Mutating a minibinder against a DinB family protein

An arginine on a loop marks this site, followed in the chain by a leucine, a tryptophan and an aspartate, with a proline-containing stretch nearby. The target is a DinB family protein from Acidobacteriota, and the binder is a helical minibinder of 86 residues.

Target sequence: MKTLVDSFDRQFSALHQRSFEFVKLIPNEKLFWKPRQLNRTFATFSCGEYILRSAGKVEQTFGGITTRLWDDPFEWTLPEELSTVNSILKYLAEVEETRRQGLSLITTDEDLQREMPAPEKLKTIFEILLDTIARAEHFQGRAFATFQMFSDEKLPRI

Starting binder: MSRLLERLLEILRAYGDDEVRVFRFAQKLAEEFGESVRDIYDAFIVVLINNPEFSAEIFGALAGKPSASALRRAERVLKRLVRKHS

Structure prediction before any mutation:
């Protein structure tokens, strides 16, 4: 039985499609526009940065599941090659392919109960996937909110 | 051979088919050597990658190839740990 695995597959696929359609709406000159930071207790990023952090969380998790090396591709700075809408769209497509391949290793709902390193403590695969979708959706939501500060374009539906 | 590397190899030979147990040893080694669990576990993974005989028997087949940047970072971690605890 794989009803729960299929549910995660649908959630990650929907997340990707929303991000992909969203990035098409962003003018290149607004990708890295930042609102004024009013509170020094947490960082405020641009809508492009939030989308990259959303996709980066997905990449980290499914890269970790497949290779056991949990990399944070955006720990320090954004790569220079991710500076345009088209380059971001290409990155999003590559992350979704990584996500599909990684999820294919999880073939039954029983597999969700297996533990693996993630990366500083053991977590069930269920916990890993749940945390990942929650964090990736959080970053996408912040990207949407930031975009709405400078645009009234209709956003993809959640 | 450094004391840390000797311990990593010993554990992989004895328990390398049991990822959860290897991770629990990483927790113990992290405490013993004053290192992070993540660094010790990354070191285990690099040792696995660099010793194909372990890769054929341990963890089953790793499902994918790590990115070049992830591998370089993990290799630097292993080198630092081996040098520090030699």
């Amino acid at each position: 039985m794989k009803t729960l695995v299929d549910s995660f597959d649908r959630q990650f696929s929907a997340l990707h499609q929303r991000s992909f359609e969203f990035v098409k709406l962003i003018p290149n000159e607004k990708l890295f526009w930042k609102p004024r930071q009013l509170n020094r207790t947490f960082a405020t990023f641009s809508c492009g940065e939030y989308i990259l952090r959303s996709a980066g969380k997905v990449e980290q998790t499914f890269g970790g599941i497949t290779t056991r090396l949990w990399d944070d591709p955006f720990e320090w700075t954004l790569p220079e090659e991710l500076s345009t809408v088209n380059s971001i769209l290409k990155y999003l497509a590559e992350v979704e392919e990584t996500r599909r391949q990684g999820l294919s290793l999880i073939t039954t709902d029983e597999d969700l109960q297996r533990e693996m390193p993630a990366p500083e403590k053991l977590k069930t695969i269920f916990e890993i996937l749940l945390d990942t979708i929650a964090r990736a959706e959080h970053f996408q939501g912040r990207a949407f909110a930031t975009f709405q500060m400078f645009s009234d374009e209709k956003l993809p539906r959640i | 051979m450094s004391r840390l590397l000797e311990r990593l190899l010993e554990i992989l030979r004895a328990y390398g088919d049991d990822e959860v147990r290897v991770f629990r040893f990483a927790q113990k080694l992290a405490e013993e050597f004053g290192e992070s669990v993540r660094d010790i576990y990354d070191a285990f993974i690099v040792v696995l990658i660099n010793n194909p005989e372990f890769s054929a028997e341990i963890f089953g087949a790793l499902a994918g190839k790590p990115s070049a940047s992830a591998l370089r970072r993990a290799e630097r971690v292993l080198k630092r740990l081996v040098r520090k605890h030699s």

All structures here are predicted, and each outcome comes from comparing modelled interfaces, not from measurement. Every step mutates the template, meaning the best design so far.

Step 1 makes L62Y in a binder loop, with S69R and A70T in helix 4. Leu62 rests on target Arg68, while Ser69 hydrogen-bonds to target Asp71 and Ala70 lies against it. The modelled interface improves, and all three mutations enter the template. Tyr62 meets target Thr66 and Thr67, Arg69 forms a salt bridge with target Glu59, and Thr70 hydrogen-bonds to Asp71 while touching target Leu69. Threonine's hydroxyl and methyl plausibly suit that mixed surface, though the credit cannot be divided.

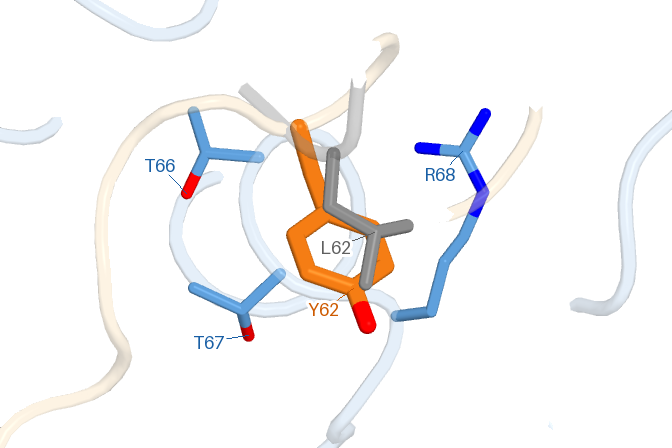
L62Y beside target Thr66, Thr67 and Arg68, with the old side chain in gray, the new one in orange and target residues in blue. These views use one predicted model apiece and draw its polar contacts as dashes; some don't hold up in repeat predictions, and the text doesn't count them.

Step 2 combines R38M, T70Y and A74V. Arg38, in helix 3, hydrogen-bonds to the backbone of target Trp70 and touches target Pro119. Thr70 bonds to Asp71 and, like Ala74 in helix 4, contacts Leu69. The set is predicted to impair binding severely, and no reliable placement of the binder emerges. Lost hydrogen bonds or crowding around Leu69 could be responsible.

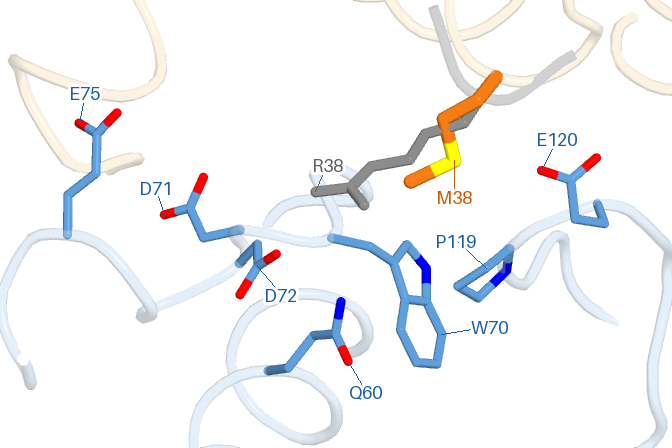
R38M with target Trp70, Asp71 and Pro119.

Step 3 reverses two charges with E19K and R73E. Glu19, in helix 2, pairs with Arg68 and touches target Pro117. Arg73, in helix 4, pairs with Asp71 and bonds to the backbone of target Asp72. This is computed to be highly unfavorable. The binder's position becomes uncertain, but both mutations would put like charges where salt bridges stood.

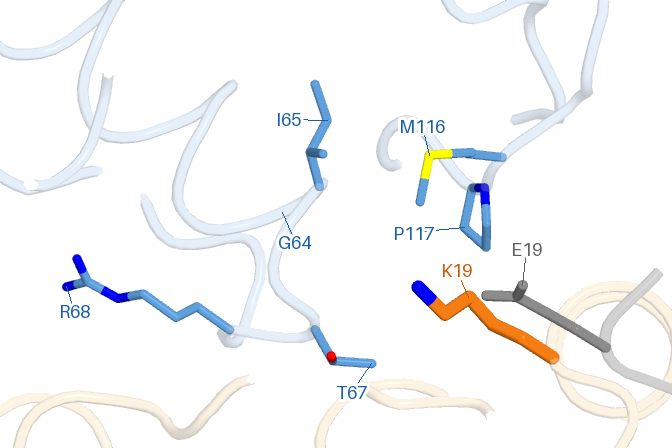
E19K near target Arg68 and Pro117.

Step 4 makes R73W alone, again replacing the arginine that engages Asp71 and Asp72. The mutation is expected to hurt. Trp73 lies against Asp71 without either polar link, Thr70 loses its hydrogen bond, and binder Asp42 now sits near the like charge of Asp71. That target carboxylate seems to prefer polar partners to a bulky ring.

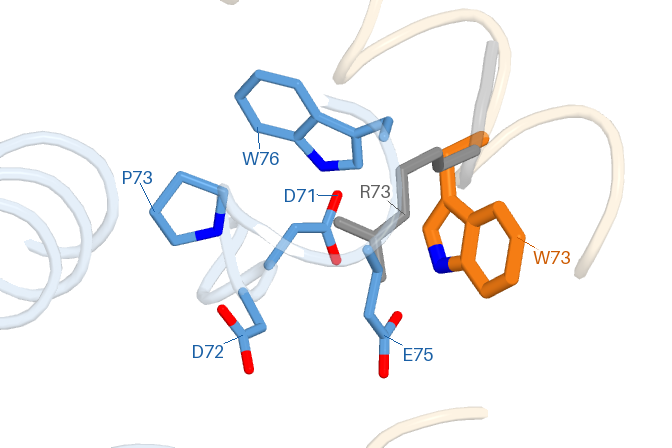
R73W with target Asp71, Asp72 and Trp76.

Step 5 tries R38Q, at the arginine contacting Trp70 and Pro119. It is predicted to improve binding and joins the template. Gln38 keeps both contacts and adds a hydrogen bond between its own backbone and that of Pro119. A shorter, neutral side chain may let the main chains settle closer together.

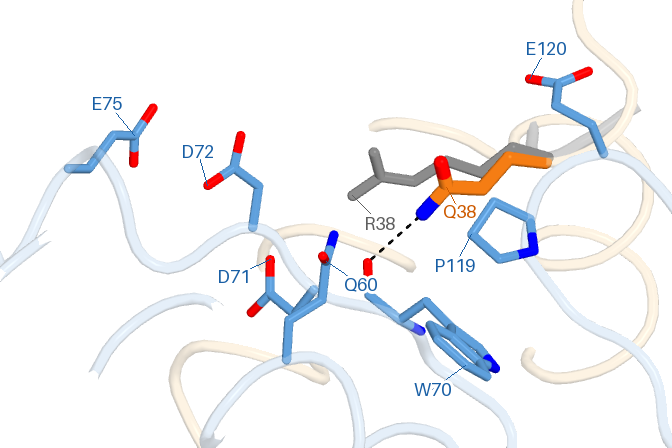
R38Q alongside target Trp70, Glu75 and Pro119.

Step 6 pairs A63T with R73K. Ala63, in the binder loop, only grazes Thr66, while Arg73 lies against Asp71 and forms a salt bridge with it. The modelled interface deteriorates. Thr63 remains peripheral, Lys73 keeps the salt bridge without the packing, and Gln38 loses its backbone bond to Pro119. Charge alone may not suffice at position 73, although either mutation could be the cause.

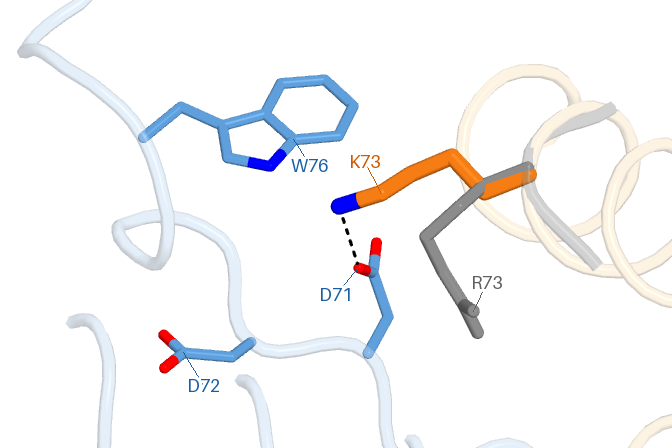
R73K with target Asp71, Asp72 and Trp76.

Step 7 makes Q38R and K65R. Gln38 bonds to both Trp70 and Pro119, whereas binder loop residue Lys65 just brushes Thr67. The pair is computed to be unfavorable. Arg65 is equally marginal, and Arg38 gives up the Pro119 backbone bond. Binder Phe23 also loses touch with target Glu120, though Tyr62 gains a hydrogen bond to Arg68. Given step 5, the reversion is the likelier cause.

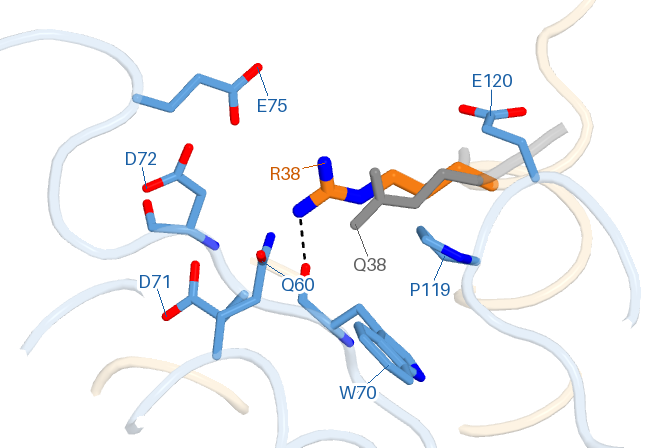
Q38R near target Trp70, Pro119 and Glu120.

Step 8 shortens two acidic residues through E19D and D42S. Glu19 contacts Arg68 and Pro117, and Asp42, in helix 3, leans on Leu69. Predicted binding is essentially unchanged, so the template stays. Asp19 preserves both contacts while Ser42 hardly reaches Leu69. Binder Tyr41 picks up Arg68 and Arg73 picks up target Trp76, so gains and losses may cancel.

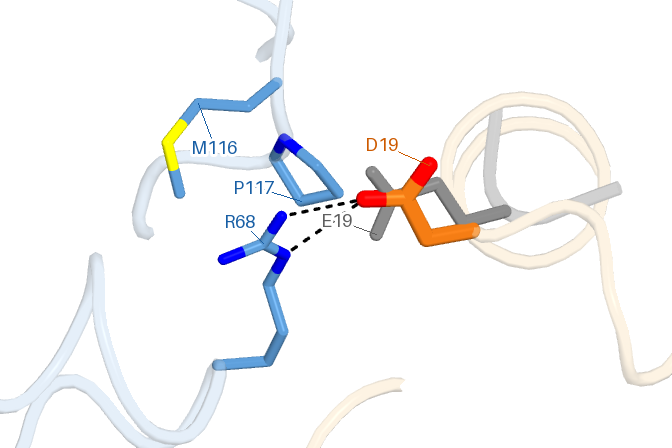
E19D with target Arg68, Met116 and Pro117.

Step 9 introduces R24P in helix 2, where Arg24 sits against target Leu122. This is expected to hurt. Pro24 makes no consistent contact, and the backbone bond from Gln38 to Pro119 disappears. Proline lacks the amide hydrogen that a helix uses, so it may distort this part of the binder.

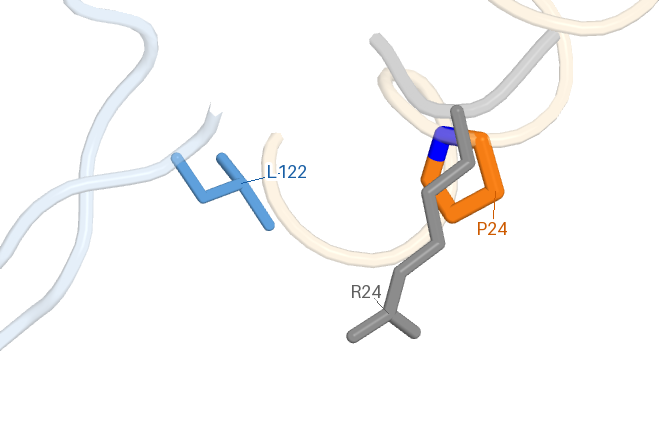
R24P beside target Leu122.

Step 10 couples Q38R with T70I, replacing the hydrogen-bond partners of Pro119 and Asp71. The modelled interface deteriorates sharply. Arg38 gains a salt bridge with target Glu75 but loses the Pro119 bond, and Ile70 keeps its packing without bonding to Asp71. Binder Arg69 leaves Trp76 and pairs with Asp71. The added salt bridges apparently cannot replace what is lost.

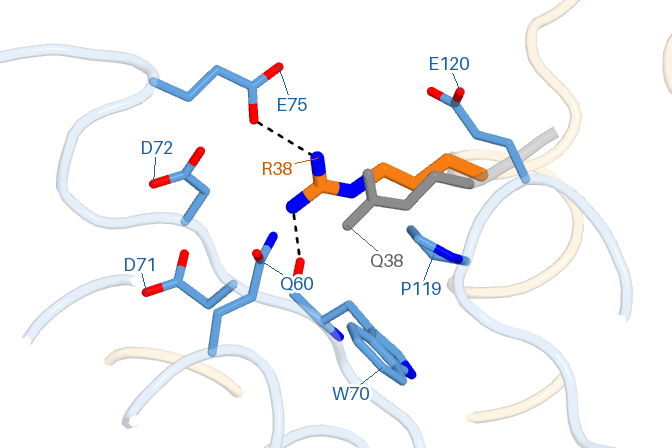
Q38R with target Trp70, Glu75 and Pro119.

Step 11 makes F23K and G64Q. Phe23, in helix 2, spreads across target Pro117, Glu120, Lys121 and Leu122, while Gly64 in the binder loop skims Thr66 and Thr67. The mutations are predicted to impair binding greatly. With no dependable model of the complex, the cause is a guess: loss of a broad aromatic contact, or a loop that needs glycine's flexibility.

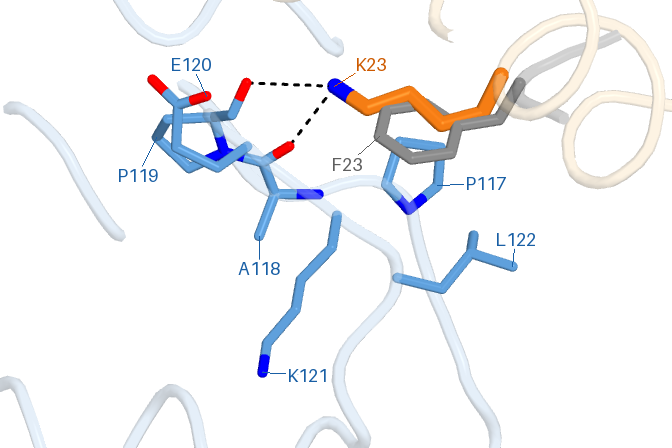
F23K with target Pro117, Glu120, Lys121 and Leu122.

Step 12 brings Y41F and R73N. Tyr41, in helix 3, rests on Pro117, and Arg73 holds its salt bridge with Asp71. The combination is computed to be favorable and becomes the template. Phe41 still covers Pro117, while Asn73 touches Asp71 and hydrogen-bonds to it. Position 73 therefore seems not to require a positive charge, although neither mutation is tested alone.

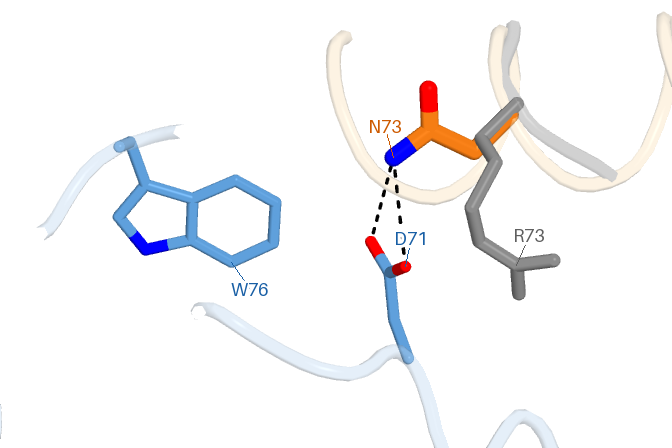
R73N beside target Asp71 and Trp76.

Step 13 tries F23V with G64H. Phe23 spans the patch from Pro117 to Leu122, and Gly64 now shares a backbone hydrogen bond with Thr66. These changes are expected to hurt badly. Val23 reaches only Pro117 and Leu122, His64 trades the bond for contact with Thr66 and target Leu105, and Gln38 loses its Pro119 bond. A smaller hydrophobic footprint and an altered loop may both contribute.

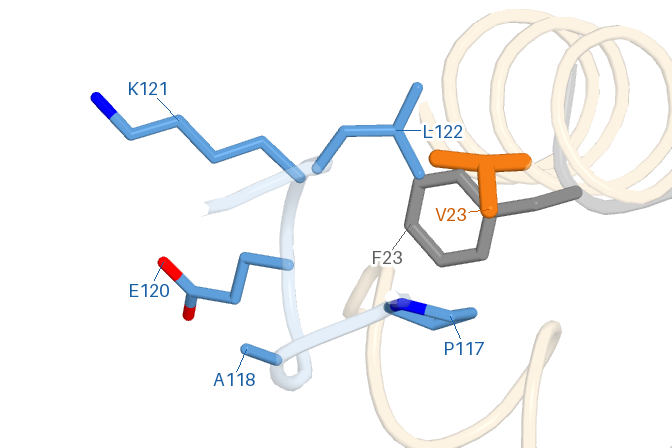
F23V near target Pro117, Lys121 and Leu122.

Step 14 makes A63S and R69W. Ala63 lightly touches Thr66 and Thr67, and Arg69 in this template lies along Trp76. The modelled interface deteriorates markedly. Neither new residue holds a stable contact, and Asn73 no longer packs against Asp71. Arginine's long, flexible cationic side chain may fit the target's indole ring in a way that tryptophan cannot.

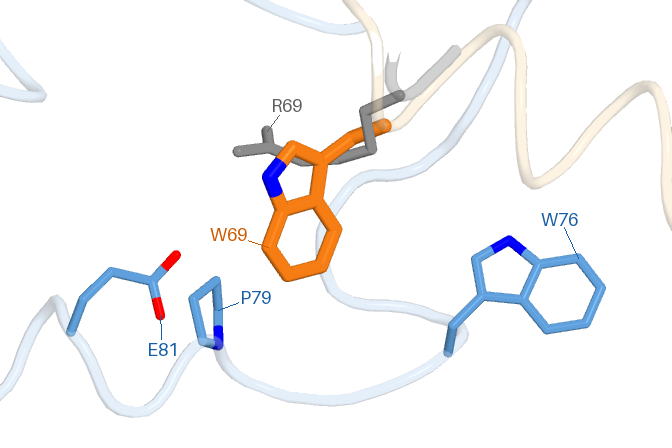
R69W with target Trp76, Pro79 and Glu81.

Step 15 changes neighbors through R69V and T70Q. Arg69 contacts Trp76, while Thr70 touches Leu69 and bonds to Asp71. The result is computed to be strongly unfavorable. Val69 merely grazes Asp71, and Gln70 bonds instead to Thr67 and the Leu69 backbone. Those new bonds seem a poor exchange for the contacts with Trp76 and Asp71.

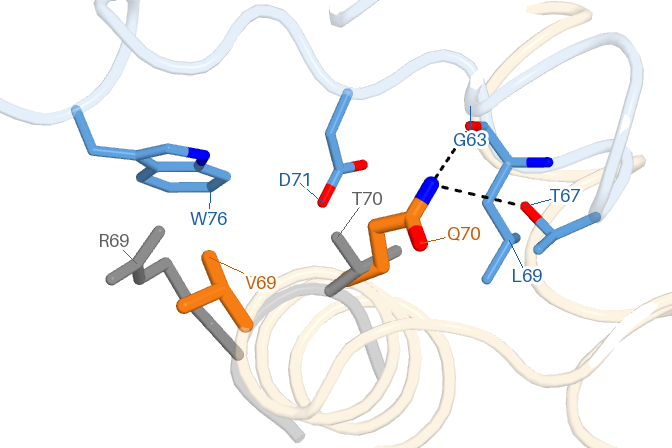
T70Q and R69V with target Thr67, Leu69, Asp71 and Trp76.

Step 16 joins E19D to I58S. Glu19 engages Arg68 and Pro117, while Ile58, in a binder loop, has no lasting target contact. The pair is predicted to improve binding and is carried forward. Asp19 keeps the salt bridge and Ser58 stays off the target. Arg24 gains contact with Leu122 and Phe41 with Arg68, as binder Val37 leaves Glu120. The shorter acid may draw Arg68 toward position 41, as in step 8, but the contacts do not explain any role for Ser58.

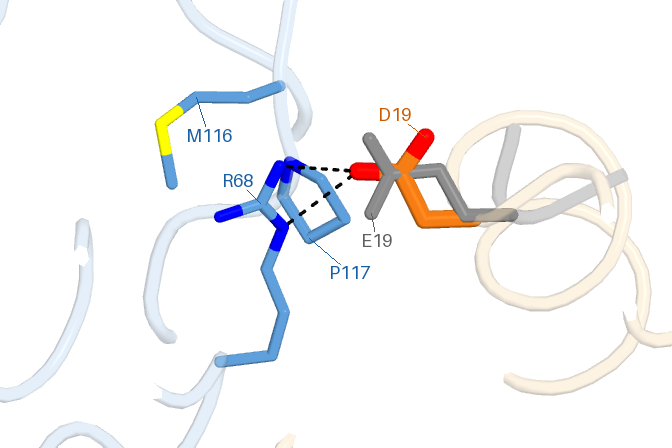
E19D beside target Arg68, Met116 and Pro117.

Step 17 makes D19E and R69P, at the partners of Arg68 and Trp76. This is expected to hurt a great deal, and the template stays. Glu19 retains the salt bridge, but the contact shifts of step 16 reverse. Pro69 loses Trp76 and scarcely reaches Asp71. Since earlier templates tolerate Glu19, proline in helix 4 is probably the larger problem.

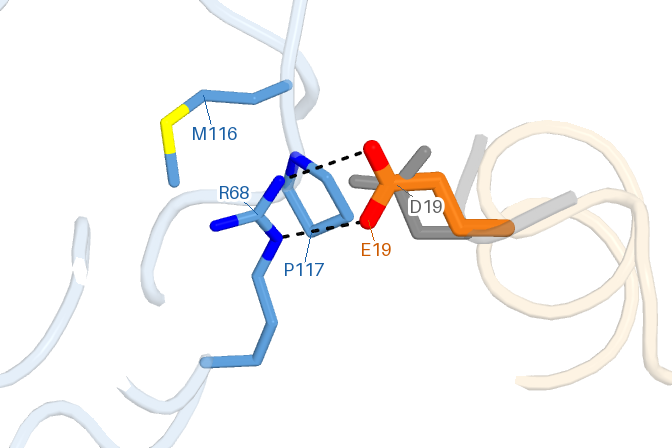
D19E with target Arg68, Met116 and Pro117.

The best design overall is the template from step 16, carrying E19D, R38Q, Y41F, I58S, L62Y, S69R, A70T and R73N. Its interface is modelled with confidence and is computed to be far more favorable than the starting one.

Final binder: MSRLLERLLEILRAYGDDDVRVFRFAQKLAEEFGESVQDIFDAFIVVLINNPEFSAESFGAYAGKPSARTLRNAERVLKRLVRKHS

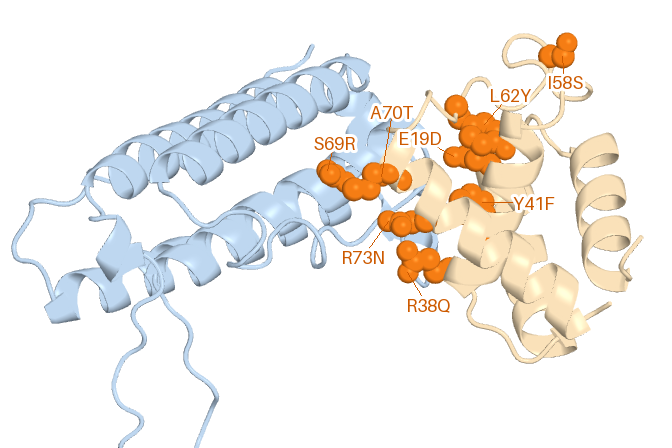
The whole final complex, with the target in pale blue, the binder in pale orange and side chains that differ from the start as orange spheres.

The predictions favor a binder that holds both the target's Arg68 loop and its stretch from Pro117 to Leu122. Arg68 takes an acid at binder position 19, aspartate in the best design, with Phe41, Ile45 and Tyr62 packed around it. Target Leu69 is covered by binder Asp42, Ile45, Pro66, Thr70 and Ala74. Along the other stretch, the models favor aromatic Phe23, supported by Val20 and Arg24, and a neutral Gln38 that bonds to the backbones of Trp70 and Pro119. Asp71 is best served by compact hydrogen-bond donors, Thr70 and Asn73, the latter also reaching Glu75. Arg69 lies on Trp76, and Gly64 bonds to the Thr66 backbone.

The predictions disfavor proline at binder positions 24 and 69, reversed charges facing Arg68 and Asp71, tryptophan at 73, larger residues at 70, and replacement of Phe23, Gly64 or Arg69. Most of these warnings rest on combined mutations, so the firmest lessons are glutamine over arginine at 38, no tryptophan at 73 and no proline at 24.